The target is the Transcobalamin-like C-terminal domain-containing protein from Clostridia.

Target sequence: MKKIILLITLFLVACSSQEEPVSNFEVTFLIKCDTLLGNLDKIDEIKHSLIPDNGIIYENYALEAYEGESVFDILLRVTRDNKIHMEYVDTPIYNSAYIEGINNLYEFDAGNLSGWTYRVNDVFPNYGCSQYKVQAGDIVEWIYVYDKMLF

Starting minibinder: QSEEDEEEKEKLVYRVVRDIILHIKGAGIKDPEEKREFAEAFLEEASEYLSEDVVERAREIFEELLEAAQ

Folding the sequences together gives this model.
């Protein structure tokens, strides 16, 4: 009689895991105007104090983010939570928010081509910040650009 | 037309030009003729949503910037 097989099933119960819930995911989120360091002559003297000495307005290398959040959604809560001024307009044609100013530094403050833009993992996306859904480990950078950077 | 309408149009023009240049940079396009071709295709697409005045002025400004960068 073959009676040995019945004992194996009892050892599989020990594989159940009681791990605590994992938080969503993390991204790196930066807001920088370091492009203006050494080029403050591009900006009205009244606004020079808006430029941090290291050009970094906000940095977090382990910012908690959630499935379905856009770059704009994160910018909105980051600036609100850290009392950083931010102004935007909705652009229905592009179905996205357009960022006019961060930290009282506005588009056109450093010339007609100056303004805020974002890149993800060193690439400037082809669509607006309301349309990019962040992924785990993304490096999101808001960057103030002006004419020398564009050509 | 009011002064505010012209200011809004001017902002839109420069936003479009900046957007073209950022996309060119993001695509890694270095050759001036390829930049020109990209910009023209971008403006052709945009002409379905933007007024002819905005598109034409954006084209002029982009060409001036491209020539100046040579």
């Amino acid at each position: 009689m073959k009676k040995i097989i019945l004992l194996i099933t009892l050892f599989l119960v020990a594989c159940s895991s009681q791990e605590e819930p994992v938080s969503n995911f993390e991204v790196t989120f930066l807001i920088k105007c370091d492009t203006l360091l050494g080029n403050l002559d591009k900006i009205d003297e009244i606004k020079h104090s808006l430029i941090p000495d290291n050009g970094i307005i906000y940095e977090n290398y382990a910012l908690e983010a959630y499935e379905g959040e856009s770059v704009f959604d994160i910018l909105l809560r980051v600036t609100r939570d850290n009392k950083i001024h931010m102004e935007y307009v909705d652009t229905p044609i592009y179905n996205s928010a357009y960022i006019e100013g961060i930290n009282n530094l506005y588009e056109f403050d450093a010339g007609n081509l100056s303004g805020w833009t974002y890149r993800v993992n060193d690439v400037f996306p082809n669509y607006g910040c309301s349309q990019y859904k962040v992924q785990a480990g993304d490096i999101v950078e808001w960057i103030y650009v002006y004419d020398k950077m564009l050509f | 037309q009011s002064e505010e309408d012209e200011e809004e149009k001017e902002k839109l023009v420069y936003r479009v030009v900046r957007d073209i240049i950022l996309h060119i940079k993001g695509a890694g396009i270095k050759d001036p003729e390829e930049k020109r071709e990209f910009a023209e295709a971008f403006l052709e697409e945009a002409s379905e949503y933007l007024s002819e005045d905005v598109v034409e002025r954006a084209r002029e400004i982009f060409e001036e910037l491209l020539e100046a960068a040579q």

All structures and binding effects described here are computed, and none has been measured.

Q: What happens when the starting binder takes four mutations: Tyr14 to Arg, Arg15 to Asp, Gly26 to Pro and Leu65 to Ala?

A: The set is predicted to impair binding severely. No reliable bound structure emerges, so only the old contacts offer clues. Arg15 forms salt bridges with the target's Glu100 and Glu107, which Asp would probably repel, and Pro could distort helix 1. The blame can't be divided, and the starting design remains the template.

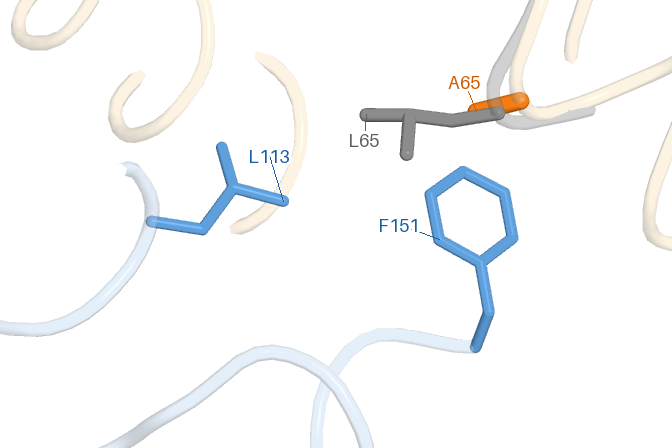
Leu65 to Ala near the target's Leu113 and Phe151, with the variant overlaid on the earlier pose, the old side chain gray, the new one orange and target residues blue. These views use one predicted model apiece and draw its polar contacts as dashes; the discussion ignores those that don't recur across predictions.

Q: What about Arg18 to Leu together with Leu65 to Ala?

A: This pair is predicted to improve binding and becomes the template. In helix 1, Leu18 gives up arginine's salt bridge to the target's Glu107 and hydrogen bonds to Tyr98 and the Ser114 backbone. It nestles against Leu113, Val145 and Leu150, a greasy patch that plausibly suits it. In helix 3, Ala65 lets go of Leu113 but still meets the target's Phe151, as the binder's Lys35 and Leu66 now do. Either mutation could be responsible.

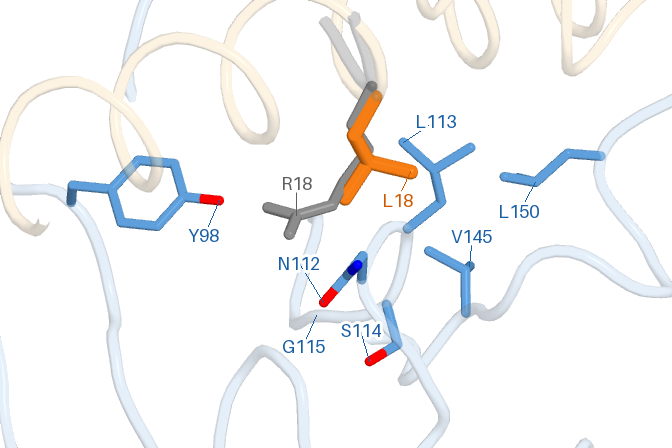
Arg18 to Leu, with target residues including Tyr98, Leu113, Val145 and Leu150.

Q: How does Lys25 to His fare in helix 1?

A: It is predicted to improve binding greatly and is carried forward. Lys25 hydrogen-bonds to the backbone of the target's Met149, whereas His25 bonds to the backbone of Leu150 and also rests against that residue. A compact ring may fit there better than a flexible, charged chain. Elsewhere, the binder's Ile61 reaches Leu113, while Leu18 leaves Leu150 and His23 leaves Asn126.

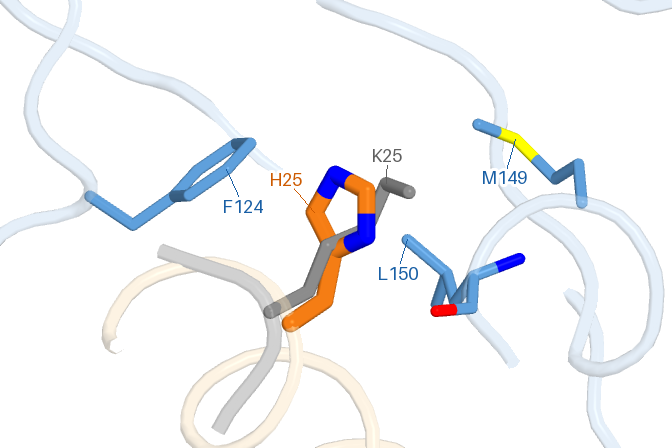
Lys25 to His beside the target's Phe124, Met149 and Leu150.

Q: In helix 3, what do Ala65 to Tyr and Leu66 to Ile do?

A: Together they are predicted to impair binding. Tyr65 presses on the target's Leu113, Asp147 and Phe151, which Ala only grazes. But Ile66 loses Phe151, as do the binder's Ile21 and Lys35, and Ile61 loses Leu113. The large ring may be crowding out its neighbors.

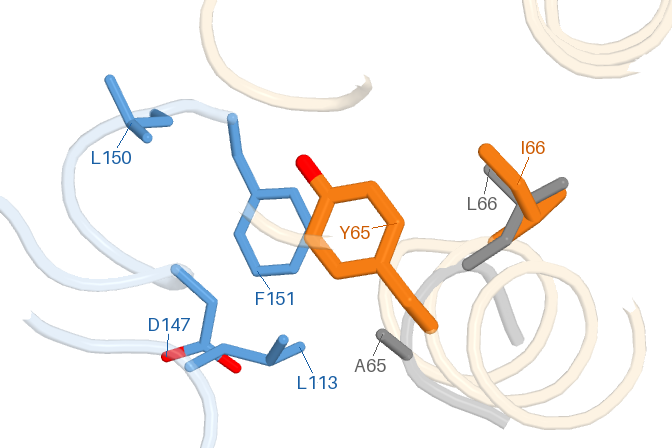
Ala65 to Tyr and Leu66 to Ile, with the target's Leu113, Asp147, Leu150 and Phe151.

Q: And Leu22 to Met, in helix 1?

A: The mutation is predicted to impair binding. Met keeps leucine's contacts with the target's Thr117, Phe124 and Leu150 and adds Val145, so the contacts don't explain the loss. Its more flexible chain may cost more to hold in place.

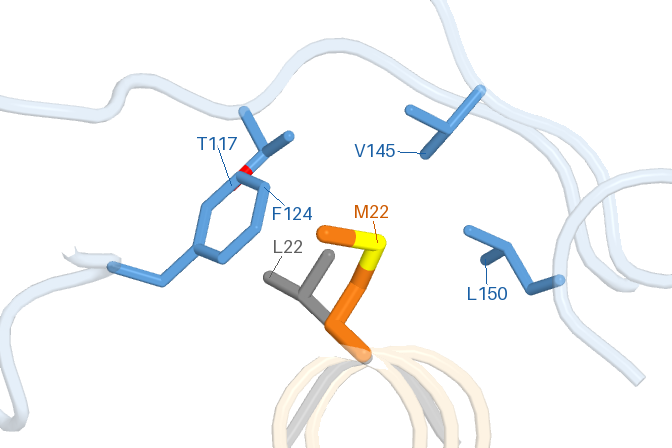
Leu22 to Met among the target's Thr117, Phe124, Val145 and Leu150.

Q: What comes of combining Asp19 to Met, Ile61 to Leu, Ala65 to Val and Leu66 to Arg?

A: The combination is predicted to impair binding badly. Met19 finds the target's Tyr98, Val65 meets Lys148 and Phe151, and Arg66 stays on Phe151. However, Leu61 and Tyr14 come away from the target's Leu113, Leu18 from Val145 and Ile21 from Leu150. These hydrophobic losses may outweigh the gains.

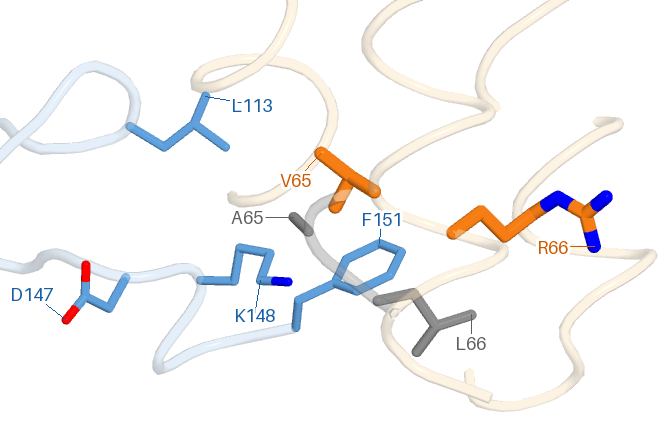
Ala65 to Val and Leu66 to Arg near the target's Leu113, Asp147, Lys148 and Phe151.

Q: What is the effect of Glu34 to Ala in helix 2?

A: Predicted binding is essentially unchanged, and the template keeps Glu. Neither side chain makes lasting contact with the target, which probably explains why removing the charge matters so little.

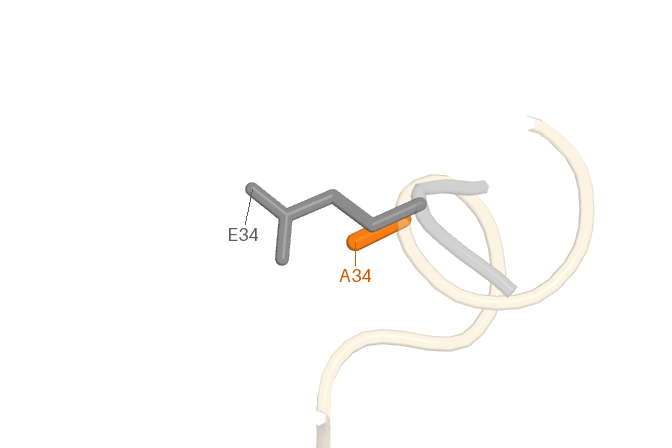
Glu34 to Ala, with no target residue near enough to draw.

Q: Toward the end of helix 3, how do Leu66 to Tyr and Ala69 to Phe perform?

A: They are predicted to impair binding. Phe69 adds the target's Asp147 and Lys148 to alanine's contact with Phe151, but Tyr66 only brushes Phe151. The binder's Lys35 and Phe62 lose that ring, and Ile61 loses Leu113. Extra bulk in this helix again seems to displace existing packing.

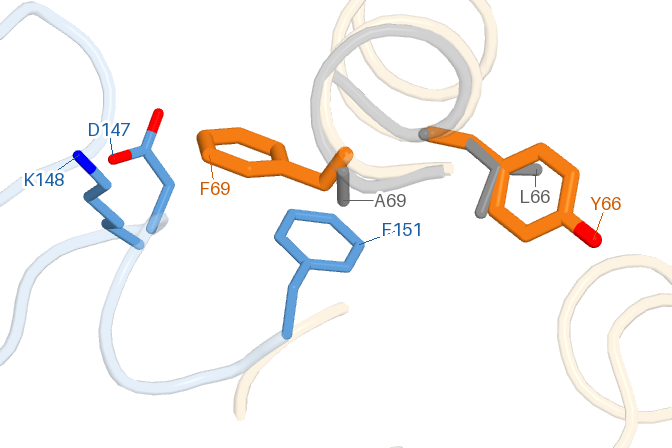
Ala69 to Phe and Leu66 to Tyr, with the target's Asp147, Lys148 and Phe151.

Q: What follows from Leu12 to Lys, Arg15 to Leu, Lys35 to Arg and Phe62 to Trp?

A: This set is predicted to impair binding drastically, and no dependable complex is modelled. In the template, Leu12 has no stable target contact, while Lys35 and Phe62 lie against Phe151. Leu15 could not make arginine's salt bridges to the target's Glu100 and Glu107. As in the first trial, replacing Arg15 coincides with losing the pose, which is suggestive but doesn't isolate it.

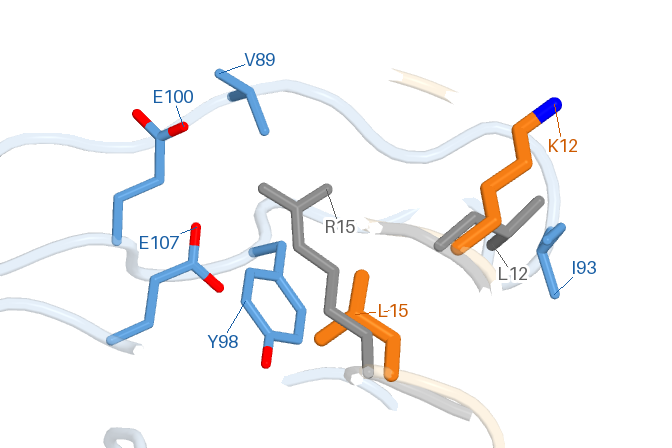
Arg15 to Leu and Leu12 to Lys, overlaid on the earlier pose, with target residues including Tyr98, Glu100 and Glu107.

Q: How about Asp19 to Met, Leu22 to Phe, Lys35 to Leu and Ile61 to Leu?

A: These mutations are predicted to impair binding sharply. Met19 reaches the target's Tyr94 and Tyr98, and Phe22 trades Phe124 for Trp116 and Val145. Leu35 hardly reaches Phe151, Leu61 and Tyr14 lose Leu113, and Leu18 loses Val145 while gaining Phe108. The pattern resembles the other trial containing Met19 and Leu61, so one of those may be unsettling the fit.

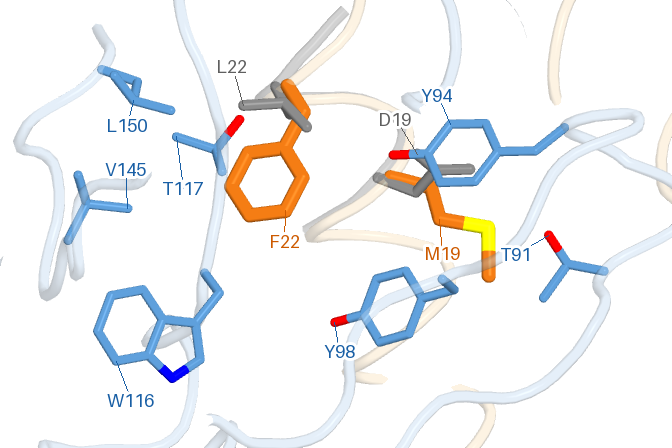
Leu22 to Phe and Asp19 to Met, with the old binder overlaid on the new pose, near target residues including Tyr94, Tyr98, Trp116 and Val145.

Q: Where do Asp19 to Asn, Leu22 to Ile, His23 to Gln and Lys35 to Arg take the design?

A: They are predicted to improve binding, and all four enter the template. Asn19 hydrogen-bonds to the target's Asn126, where Asp had no steady partner. Gln23 bonds to the backbone of Phe124, in place of histidine's bond to that of Pro125, and leans on Asn126. Neutral amides can both donate and accept hydrogen bonds, which may suit this loop.

Ile22 keeps leucine's contacts and adds Val145, although Met did that too without benefit. Arg35 stays on the target's Phe151 as Phe62 leaves it, and His25 gains Phe124. No single mutation can take the credit.

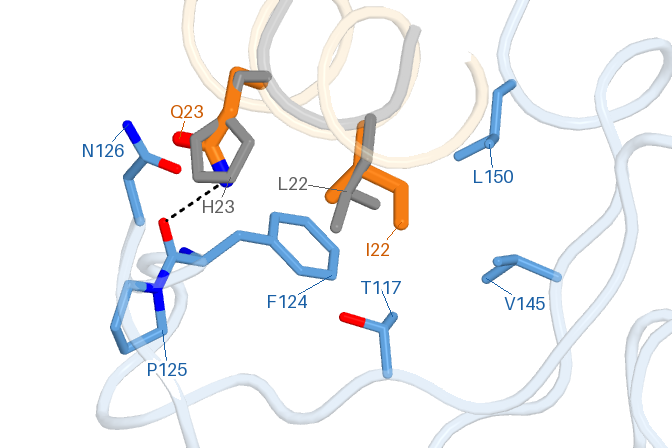
Leu22 to Ile and His23 to Gln, with target residues including Thr117, Phe124, Asn126 and Val145.

Q: What does Tyr14 to Arg do on its own in helix 1?

A: Predicted binding stays about level, so Tyr remains. Arg still lies along the target's Phe108 and Asn112, but lacks tyrosine's hydrogen bond to Asn112 and its contact with Leu113. Those appear dispensable here, making this mutation a less likely culprit in the first trial.

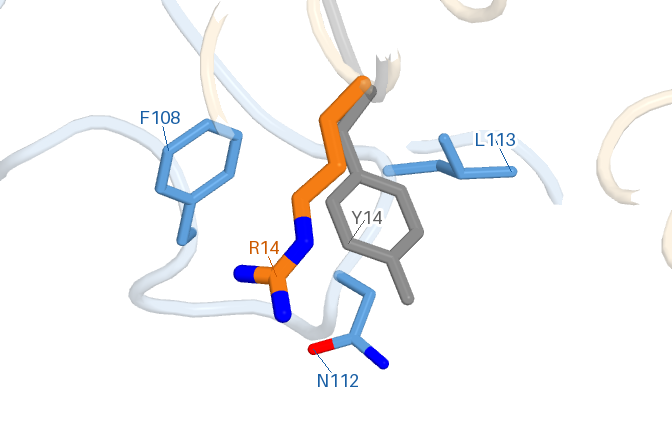
Tyr14 to Arg next to the target's Phe108, Asn112 and Leu113.

Q: What if Leu18, Ile21 and Ile22 each go to Val, along with Leu66 to Thr?

A: Trimming these side chains is predicted to impair binding. Val21 keeps the target's Leu150 and Phe151, but Val18 loses Ser114 and Val145, Val22 also loses Val145, and Thr66 only skims Phe151. Arg35 takes over from His25 in bonding to the Leu150 backbone. The shorter residues probably leave the hydrophobic patch underfilled.

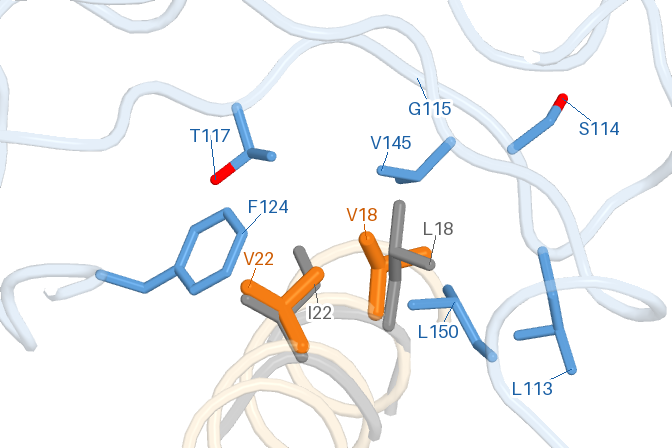
Ile22 to Val and Leu18 to Val, with target residues including Leu113, Ser114, Val145 and Leu150.

Q: How does the binder respond to Leu18 to Ile, Gly26 to Tyr, Phe62 to Met and Leu66 to Met?

A: The group is predicted to impair binding heavily. Ile18 holds the target's Leu113 and Val145 but not Ser114, and neither Met stays on Phe151. Tyr26 settles on Phe124, which Gly scarcely reaches, while His25 loses Phe124 and Asn19 loses its bond to Asn126. The new ring may be pushing that target loop away.

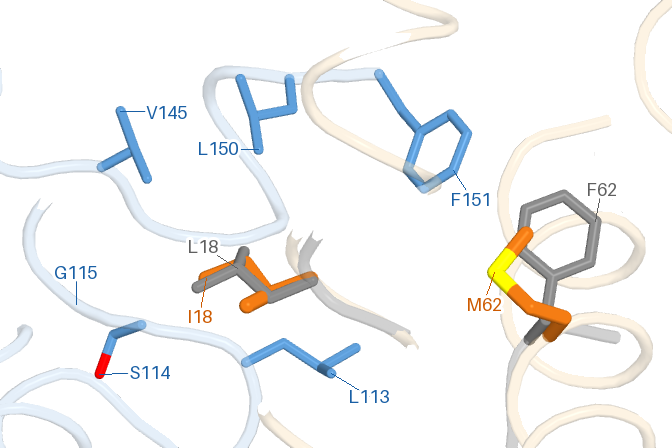
Leu18 to Ile and Phe62 to Met, with target residues including Leu113, Ser114, Val145 and Phe151.

Q: What happens with His25 to Tyr?

A: There is little predicted change in binding, and His stays. Tyr sits against the target's Phe124 and Leu150 just as His does, without the backbone hydrogen bond. This suggests that ring packing matters more here than that bond.

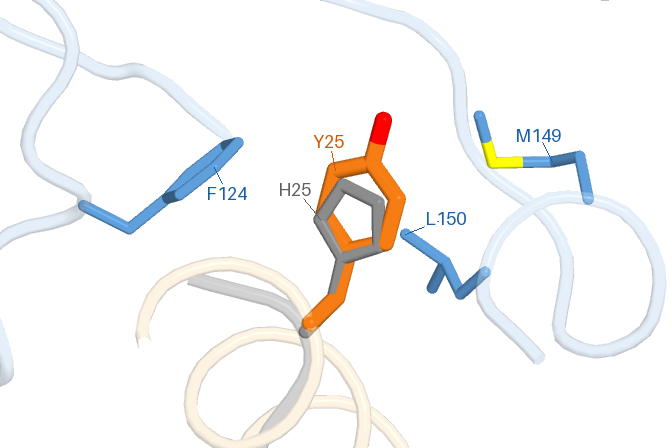
His25 to Tyr beside the target's Phe124, Met149 and Leu150.

Q: And Gln23 to Val, Ala65 to Pro, Leu66 to Ile and Ala69 to Glu?

A: They are predicted to impair binding by a wide margin. The binder shifts on the target. Val23 still touches Asn126, but its side chain cannot hydrogen-bond to Phe124, and Asn19 loses its bond too. Pro65 and Glu69 have no steady target contact, and Ile66 moves from Phe151 to Leu113 and Asp147. Proline may disrupt helix 3, though its share is unknown.

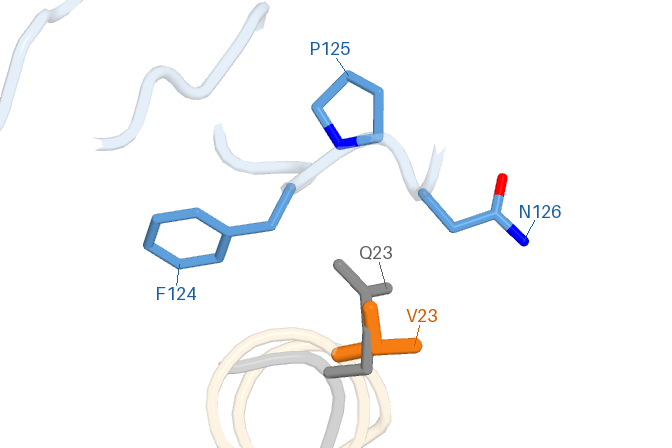
Gln23 to Val by the target's Phe124, Pro125 and Asn126.

Q: What is the result of Val16 to Leu, Leu18 to Gln, Ile21 to Val and Leu66 to Ala?

A: This quartet is predicted to impair binding. Gln18 hydrogen-bonds to the backbone of the target's Leu113 and Ser114 but gives up Val145. Leu16 loses valine's faint contact with Tyr94, while Val21 and Ala66 keep their partners. Tyr14 and Ile61 slip off Leu113, and Arg35 off Phe151. The new polar bonds apparently don't repay the lost packing.

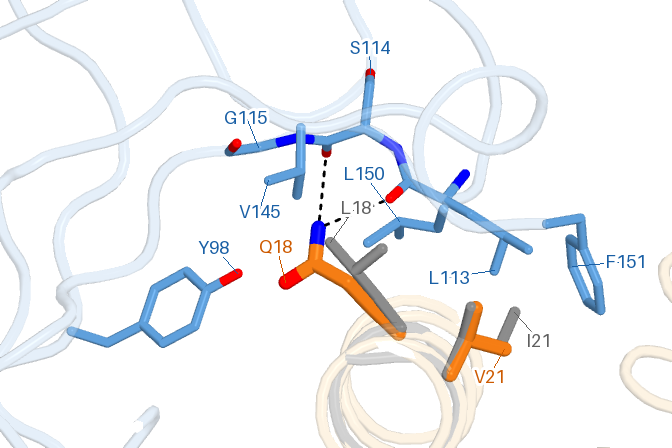
Leu18 to Gln and Ile21 to Val, with target residues including Leu113, Ser114, Val145 and Phe151.

Q: How does Phe42 to Lys fare in helix 2?

A: It leaves predicted binding much the same and isn't kept. Both side chains merely graze the target's Asn126, so the position seems peripheral to the interface.

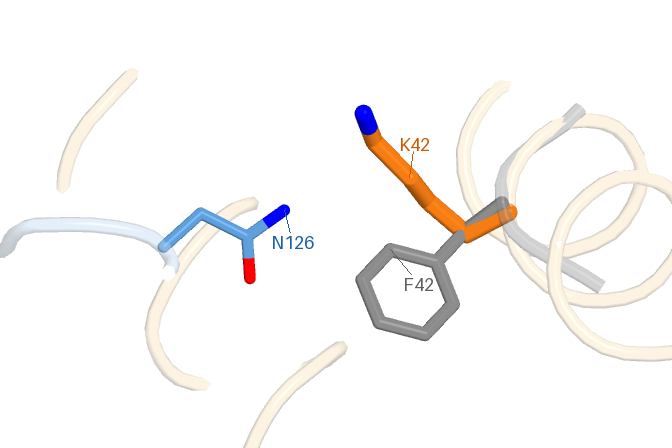
Phe42 to Lys near the target's Asn126.

The best design overall carries Arg18 to Leu, Asp19 to Asn, Leu22 to Ile, His23 to Gln, Lys25 to His, Lys35 to Arg and Leu65 to Ala. It has a confidently modelled interface and is predicted to bind far better than the starting binder.

Final sequence: QSEEDEEEKEKLVYRVVLNIIIQIHGAGIKDPEERREFAEAFLEEASEYLSEDVVERAREIFEEALEAAQ

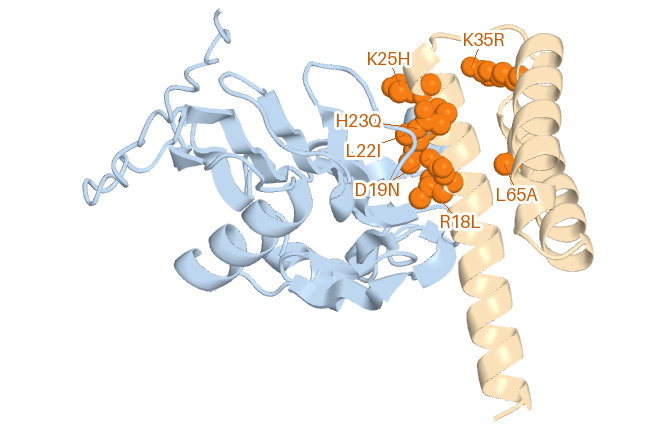
The final complex, with the target pale blue, the binder pale orange and the side chains that differ from the start as orange spheres.

So what does this target want? The predictions favor a first helix that covers its Leu113, Phe124, Val145, Leu150 and Phe151 with medium-sized hydrophobic residues: Leu18, Ile21 and Ile22. A ring at binder position 25, His or Tyr, has the clearest support from single mutations. Around that patch, the favored design has Arg15 facing the target's Glu100 and Glu107, and the amides Asn19 and Gln23 at the loop from Phe124 to Asn126. From the other helices, Ile61 meets the target's Leu113, while Arg35, Leu66 and Ala69 gather around Phe151. Binder positions 14, 34 and 42 each tolerate the substitution tried.

The predictions disfavor Met at 22. With less certainty, because these mutations came in groups, they also argue against replacing Arg15 or Leu66, shrinking the central hydrophobic residues, placing large rings at 26, 65 or 69, and putting proline in a helix. A new contact tends not to pay when it costs the packing already in place.